Scientist: The target is a VOC domain-containing protein from Actinomycetota: MPRTIFVDLPVEDLDASRAFSTALGSSVDPRCSDDSAACVVVDETICVMLLTRARSSDSITGEVGDPGATEVISALSASSREEVGDLLARALGADGQPWRPVMDEDSVYGASVQEPDGHVWEFFVMGAPVMEAPAT

The starting design is a 79-residue minibinder: RPIPVPPDIRDSEILRGTPDEARAAFDALAARATVLRRSVRRERRHTVTQLALRAPDGRDRMIFLIDWGDEADLTIYVN

Predicted structure:
Amino acid sequence: MPRTIFVDLPVEDLDASRAFSTALGSSVDPRCSDDSAACVVVDETICVMLLTRARSSDSITGEVGDPGATEVISALSASSREEVGDLLARALGADGQPWRPVMDEDSVYGASVQEPDGHVWEFFVMGAPVMEAPAT
Amino acid sequence: RPIPVPPDIRDSEILRGTPDEARAAFDALAARATVLRRSVRRERRHTVTQLALRAPDGRDRMIFLIDWGDEADLTIYVN
């Protein structure tokens, strides 16, 4: 089986962050969730652990990051340009903020949002790479 | 090419253009529907205008006009 990633993200309001995740189409796995953590299943092998800031602080040996600083951008591939637009609209409807203007380049089409806790998500679809075909 | 006004708010898609082009398309979409709610969120680097619409087919939609100053995005969410 392929590896599974669990990305742990601190949040101020667990209920609001859970609602944001489900608005984007993710599900919550109750087997690894409780009152201080929500296990968000983004895809078969991609999980996000939303942790209260208190639980995050107890889990590390340093400080929980500042919501105003961006260290990580979580980029998810989408199946189509339509899906990129759908995810952006769902995020905006769930109190996300647009983060950067839509990227519409030859090689990539993408959108980005920021959660209230400062976490940045991108949704993108790759265009076909421009490759010079070998002479036949 | 200018932002076309979609004849049917069926699929989510992002239409890009100048703020004036995006506003014109936004207003045209709103004029074809019943506006249920309107809100504006003003931030340092952008403004988001959101409408909740009821289309003639009875379905509810949300549309977002994101004005970045020198460009704008128009996106549609289908409930």
């Amino acid at each position: 089986m392929p590896r599974t990633i669990f990305v742990d993200l601190p949040v101020e309001d667990l209920d609001a962050s859970r609602a944001f995740s489900t608005a984007l189409g993710s599900s919550v796995d109750p087997r690894c969730s409780d009152d201080s953590a929500a296990c968000v299943v983004v895809d078969e092998t991609i999980c996000v652990m939303l942790l209260t800031r208190a639980r995050s602080s107890d889990s590390i040996t340093g400080e929980v990051g500042d919501p105003g600083a961006t260290e990580v951008i979580s980029a998810l591939s989408a199946s189509s340009r339509e899906e990129v637009g759908d995810l952006l609209a769902r995020a905006l409807g769930a109190d996300g903020q647009p983060w950067r203007p839509v990227m519409d380049e030859d090689s990539v089409y993408g959108a980005s949002v920021q959660e209230p806790d400062g976490h940045v998500w991108e949704f993108f679809v790759m265009g076909a790479p421009v490759m010079e075909a070998p002479a036949t | 090419r200018p932002i076309p006004v979609p004849p049917d708010i069926r699929d989510s898609e992002i239409l890009r253009g100048t703020p004036d082009e995006a506003r014109a398309a936004f207003d045209a979409l709103a004029a074809r529907a019943t506006v249920l709610r309107r809100s504006v969120r003003r931030e340092r680097r952008h403004t988001v205008t959101q409408l909740a619409l009821r289309a003639p087919d009875g379905r509810d939609r949300m549309i977002f006009l994101i004005d970045w100053g020198d460009e704008a995005d128009l996106t549609i969410y289908v409930n």

How does it sit?

Colleague: The structures and outcomes here, however believable, are computed rather than measured. The binder lays its sheet against a target helix, including D86, L88, A89, R90 and L92, and the following loop through V102. Binder F64, T75 and Y77 face the helix, I14 and I66 touch both helix and loop, and H46 and W68 meet the loop.

Scientist: What does S12A/R41E/F64M do to the binder?

Colleague: It ranks lower than the start, which remains the running best. On the binder's strands, S12 touched target D86, R41 hydrogen-bonded to the backbone of L92 and G96, and F64 covered A89, L92 and G93. Glutamate cannot donate those bonds, a possible cause, but the variant has no reliable pose to inspect.

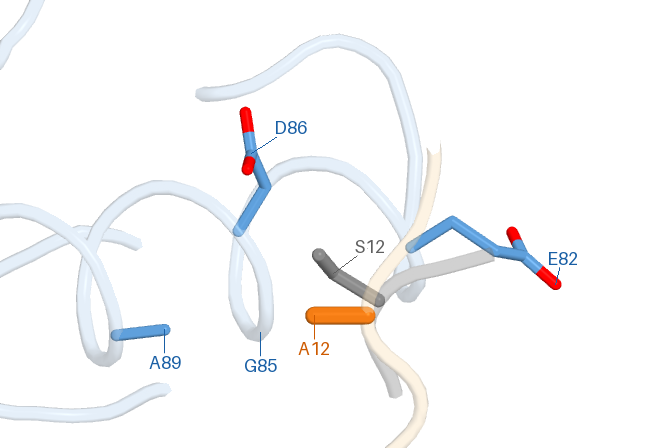
S12A near target E82, G85, D86 and A89, with the old side chain gray, the new one orange and target residues blue. Each close-up shows one of several predicted models, with close polar atoms joined by dashes; the text counts only contacts that most of the models share.

Scientist: And E43Y/I66W?

Colleague: That underperforms badly in silico. Binder loop residue E43 lay against target Q97, and I66, on strand 4, against L92 and P98. The new placement is uncertain. Tryptophan may be too bulky there, though the mutations aren't separated.

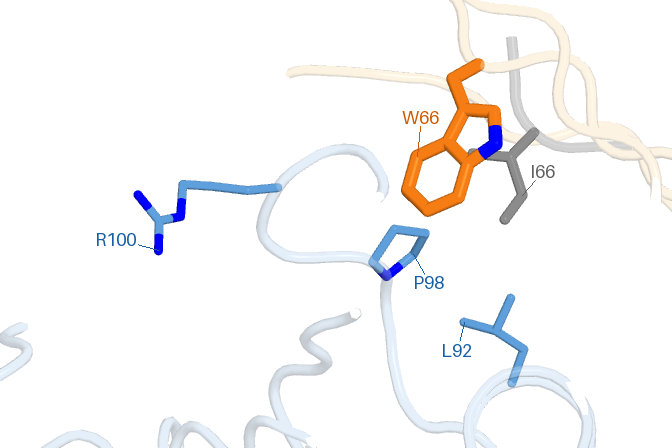
I66W beside target L92, P98 and R100.

Scientist: How about D11K/Y77L?

Colleague: It ranks higher and becomes the running best. On strand 5, leucine keeps tyrosine's contacts with target A89 and R90, while position 11, on strand 1, has no lasting contact either way. Binder I14 adds packing against V84 and a backbone hydrogen bond to Y109, and binder T75 reaches A89. The smaller leucine may let the sheet settle closer, but the charge reversal could also contribute.

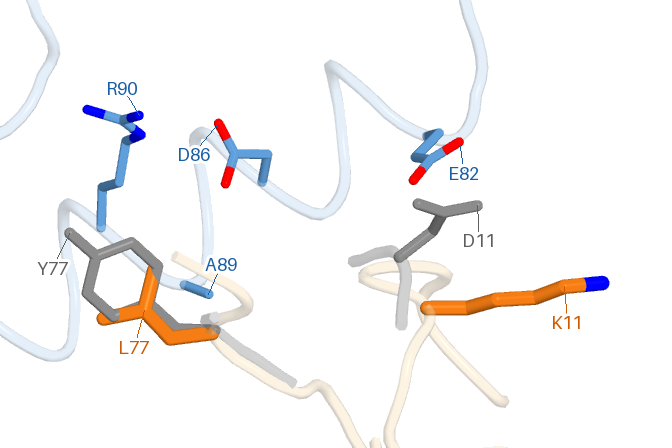
Y77L and D11K with target E82, D86, A89 and R90.

Scientist: What comes of S12A/E43F on that design?

Colleague: It ranks lower, so neither mutation is kept. Alanine still touches target D86 but loses serine's contact with G85, and phenylalanine meets Q97 as glutamate did. Binder H46 gains a hydrogen bond to the P98 backbone. These small shifts don't clearly explain the drop.

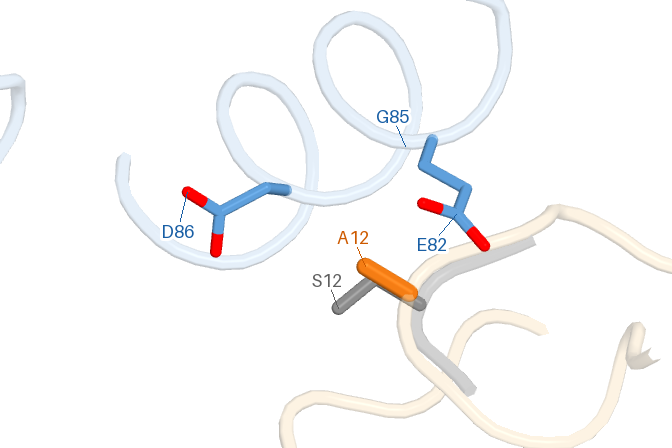
S12A next to target E82, G85 and D86.

Scientist: And F64E/I76V?

Colleague: This trial ranks far lower and gives no trustworthy pose. Binder I76, on strand 5, only grazed target A89, whereas F64 covered A89, L92 and G93. Putting a charge on that nonpolar patch seems the likelier cause.

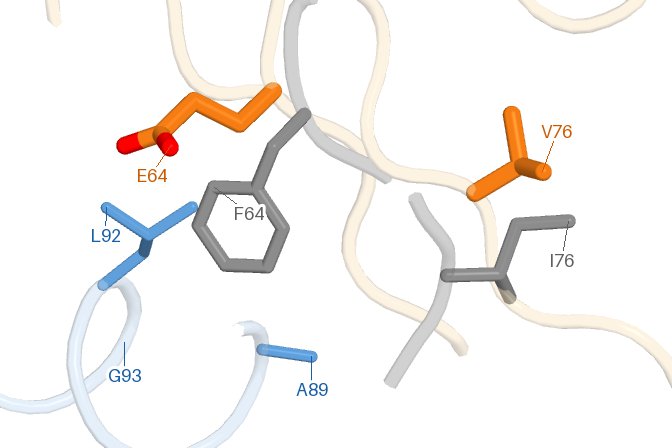
F64E and I76V, overlaid on the earlier pose, with target A89, L92 and G93.

Scientist: What happens with I14M/T75F?

Colleague: It heavily underperforms in silico. Binder I14, on strand 1, nestled among target V84, G85, L88, V102 and Y109, and T75, on strand 5, touched L88 and A89. The new contacts are unresolved. Both mutations remove strand-favoring, beta-branched residues, and the ring may crowd the helix.

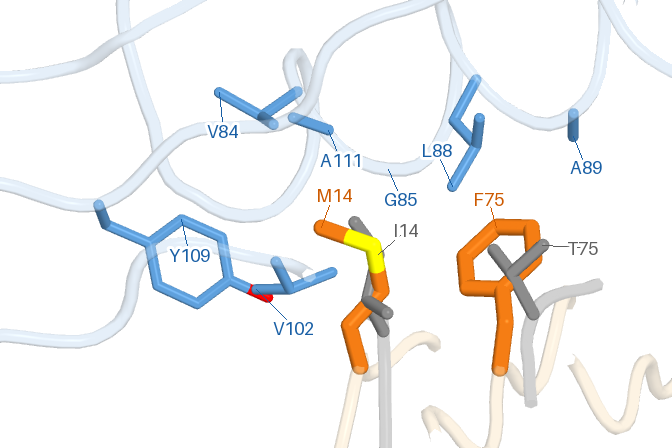
I14M and T75F among target V84, L88, A89, V102 and Y109.

Scientist: How does S12A/E43F/T75V fare?

Colleague: It outperforms the running best in silico, and all three mutations carry forward. Since S12A/E43F alone ranked lower, T75V makes the difference in this setting. Valine keeps target L88 but leaves A89, and replacing a hydroxyl with a methyl plausibly suits that leucine. Binder A12 and F43 keep their predecessors' contacts. Elsewhere, binder P2 reaches target G93 and A94, and V5 reaches R90, although I14 loses V84, L88 and its bond to Y109.

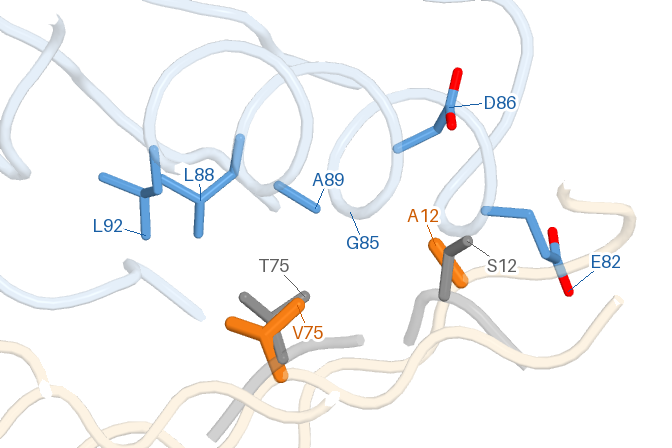
T75V and S12A with target G85, D86, L88, A89 and L92.

Scientist: And I9L/R61Q?

Colleague: The pair ranks higher and gives the new running best. In the binder's opening loop, I9 only brushed target R90, whereas L9 hydrogen-bonds to it through the backbone. Position 61, on strand 4, has no persistent contact before or after. Binder L77 loses A89, and binder R10 comes near the like-charged R90. A better-seated loop may outweigh those costs, but neither mutation is tried alone.

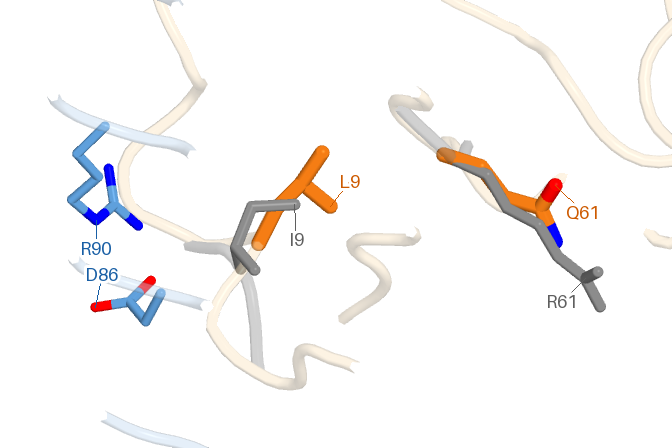
I9L and R61Q with target D86 and R90.

Scientist: What about I14F/F43M/E71D?

Colleague: It ranks far lower. Binder F14 adds target V84, L88 and Y109 to isoleucine's G85 and V102. M43 keeps Q97, while the shorter loop residue D71 nearly lets go of P101. Binder P2 and V5 lose their contacts, so the ring may gain local packing at the expense of the wider fit.

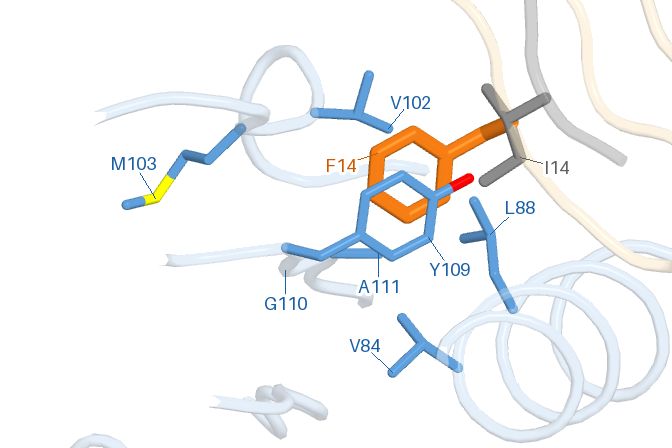
I14F among target V84, L88, V102 and Y109.

Scientist: And I3Y/A12N?

Colleague: It also falls far down the ranking. Binder loop residue I3 skimmed target G93, and tyrosine finds no steady partner. N12 hydrogen-bonds to D86 and trades G85 for A89, but the pose shifts and binder P2 and V5 disengage. The new bond may not repay that movement.

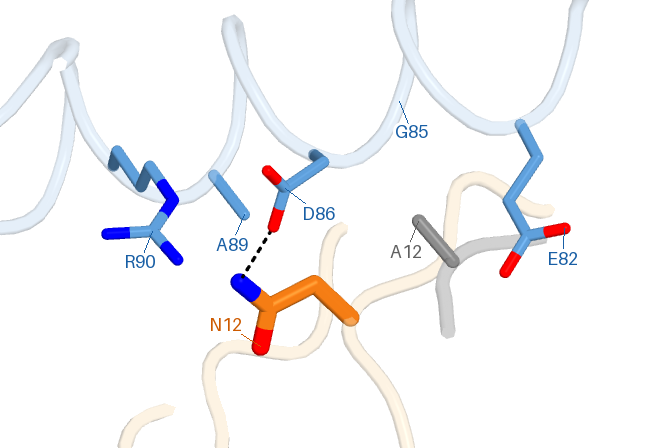
A12N near target G85, D86, A89 and R90.

Scientist: How does P2D/I3T compare?

Colleague: It underperforms in silico. In the opening loop, aspartate keeps proline's contact with target G93 but loses A94, while T3 grazes G93 as isoleucine did. Binder R41 gains packing and a hydrogen bond at D95. Proline's rigid, nonpolar ring may suit this helix end better.

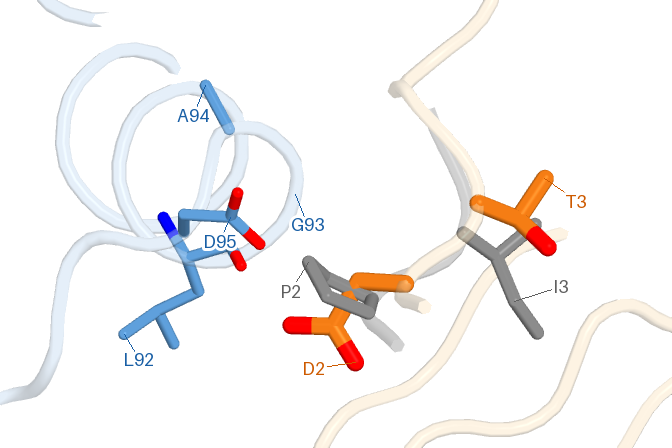
P2D and I3T by target L92, G93, A94 and D95.

Scientist: What does A12V/L15I/F43Q give?

Colleague: It ranks about level, so the running best stays. Binder V12 keeps target G85 and D86 and adds packing and a backbone hydrogen bond with E82. Position 15, on strand 1, still has no stable contact, and Q43 keeps Q97. Binder H46 loses its bond to the P98 backbone, so gains and losses may cancel.

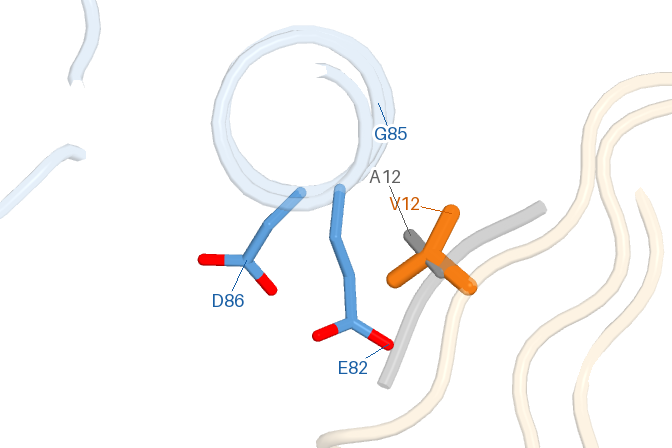
A12V beside target E82, G85 and D86.

Scientist: And R16M/I66F?

Colleague: That underperforms by a wide margin in silico. On strand 1, M16 touches target V102 and D104 as arginine did, and F66 keeps L92 and P98, but binder H46 loses its hydrogen bond to Q97. The contacts hardly explain so large a drop. Extra bulk at 66 or the missing positive charge near D104 could matter.

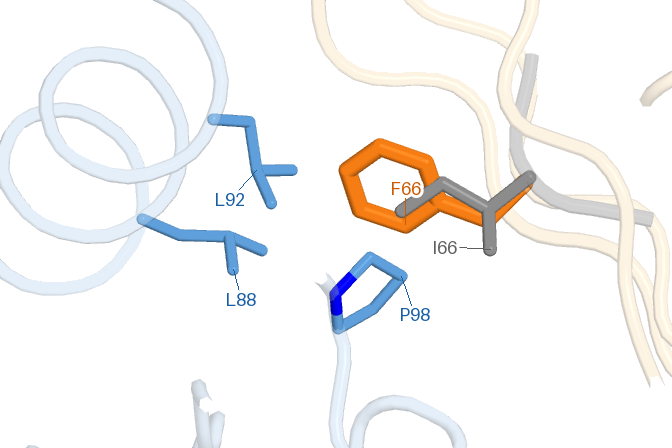
I66F with target L88, L92 and P98.

Scientist: What about P4D/P7F/W68I?

Colleague: It ranks far lower, with no dependable placement. All three sit in binder loops: P4 grazed target G93, the P7 backbone hydrogen-bonded to R90, and W68 spanned P98, W99, R100 and P101. Losing proline's stiffness, tryptophan's broad face or both could be responsible.

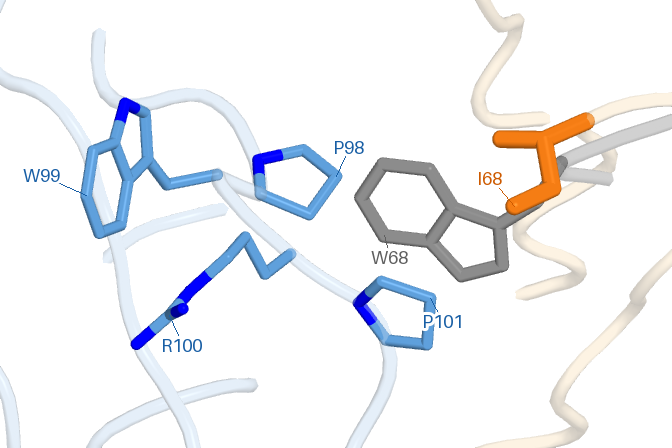
W68I, overlaid on the earlier pose, with target P98, W99, R100 and P101.

Scientist: And F43K/W68L?

Colleague: This trial ranks lower. Binder L68 holds target P98 and P101 but gives up W99 and R100, and K43 scarcely reaches Q97. Binder R41 gains a salt bridge to D95, while H46 loses its P98 bond. Thinner coverage of the target loop is a plausible cause.

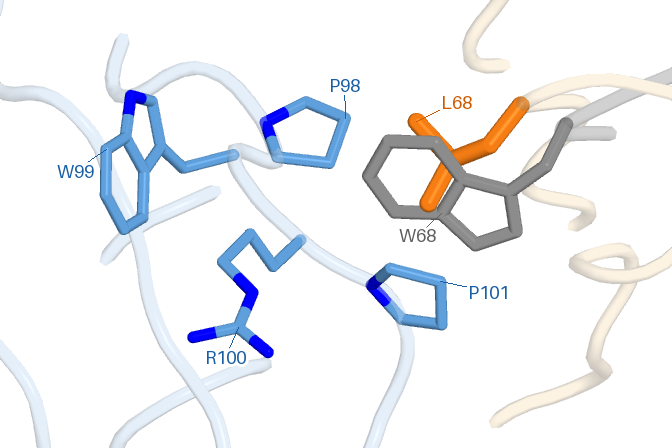
W68L against target P98, W99, R100 and P101.

Scientist: How does F43N/W68Y do?

Colleague: It underperforms sharply in silico. Tyrosine hydrogen-bonds to the target's R100 backbone and touches R100 and P101, but leaves P98 and W99. Binder N43 loses Q97, and H46 its P98 bond. Even with binder R45 now bonding to the W99 backbone, the polar gains apparently don't replace the lost packing.

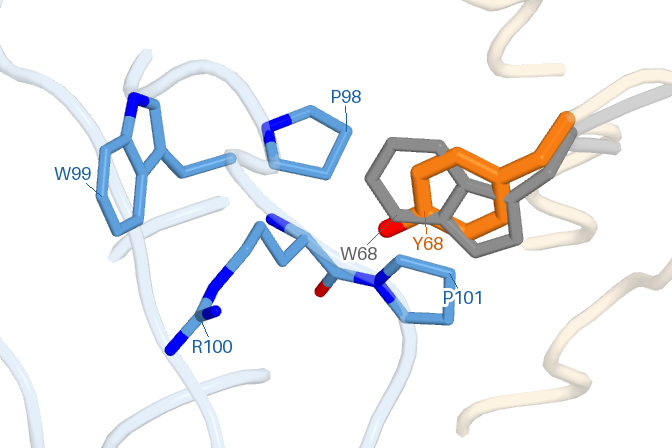
W68Y alongside target P98, W99, R100 and P101.

Scientist: And P7W/F64H?

Colleague: The ranking is essentially unchanged, and neither is kept. Binder W7 trades proline's backbone hydrogen bond to target R90 for packing against A23, G25 and R90. H64 retains A89 and L92, suggesting that another flat ring can serve there.

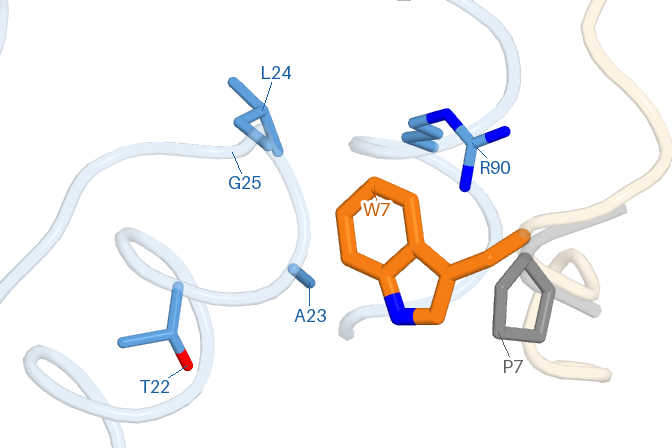
P7W near target A23, G25 and R90.

Scientist: What comes of L9W/R10K?

Colleague: It ranks lower. Binder W9 keeps the backbone bond to target R90. On strand 1, R10 formed a salt bridge with D86 and lay against R90, whereas lysine merely brushes E82. Losing that bridge probably costs more than easing the repulsion saves, though tryptophan may contribute.

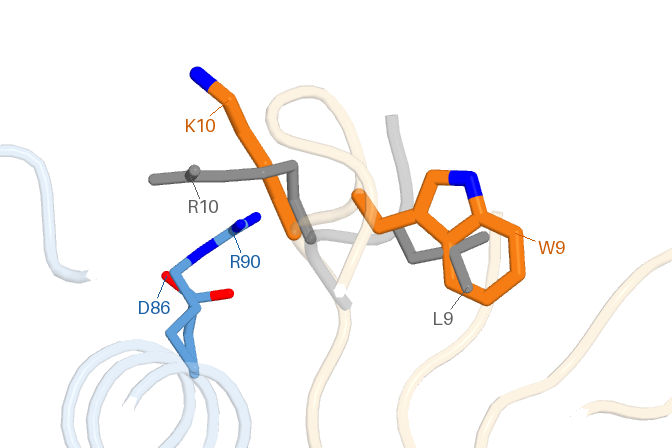
R10K and L9W with target D86 and R90.

Scientist: Which design is best overall?

Colleague: The one carrying I9L/D11K/S12A/E43F/R61Q/T75V/Y77L, which ranks far above the start and has a confidently predicted interface: RPIPVPPDLRKAEILRGTPDEARAAFDALAARATVLRRSVRRFRRHTVTQLALRAPDGRDQMIFLIDWGDEADLVILVN

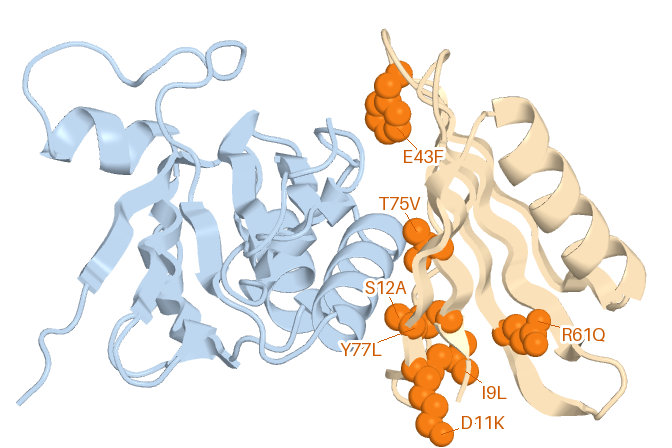
The whole final complex, with the target pale blue, the binder pale orange and side chains that differ from the start as orange spheres.

Scientist: So what does this target want from a binder?

Colleague: The predictions favor compact nonpolar side chains on the sheet facing the target helix: isoleucine at binder positions 14 and 66, valine at 75 and leucine at 77, with a ring at 64 over target A89 and L92. Valine has the clearest support, although its L88 contact doesn't persist in the final model. The other preferences are inferred from combined mutations.

Along the target loop, they favor binder W68 spanning P98 to P101. Binder R41, H46 and D73 supply hydrogen bonds to the target backbone, though H46 and D73 are never varied. They also favor an opening loop seated against target R90, G93 and A94, with binder R10 paired to D86.

They disfavor large aromatics at 14, 66 and 75, a negative charge at 64 and smaller replacements for W68. Above all, they discourage extra local contacts that come with unseating the binder's opening loop.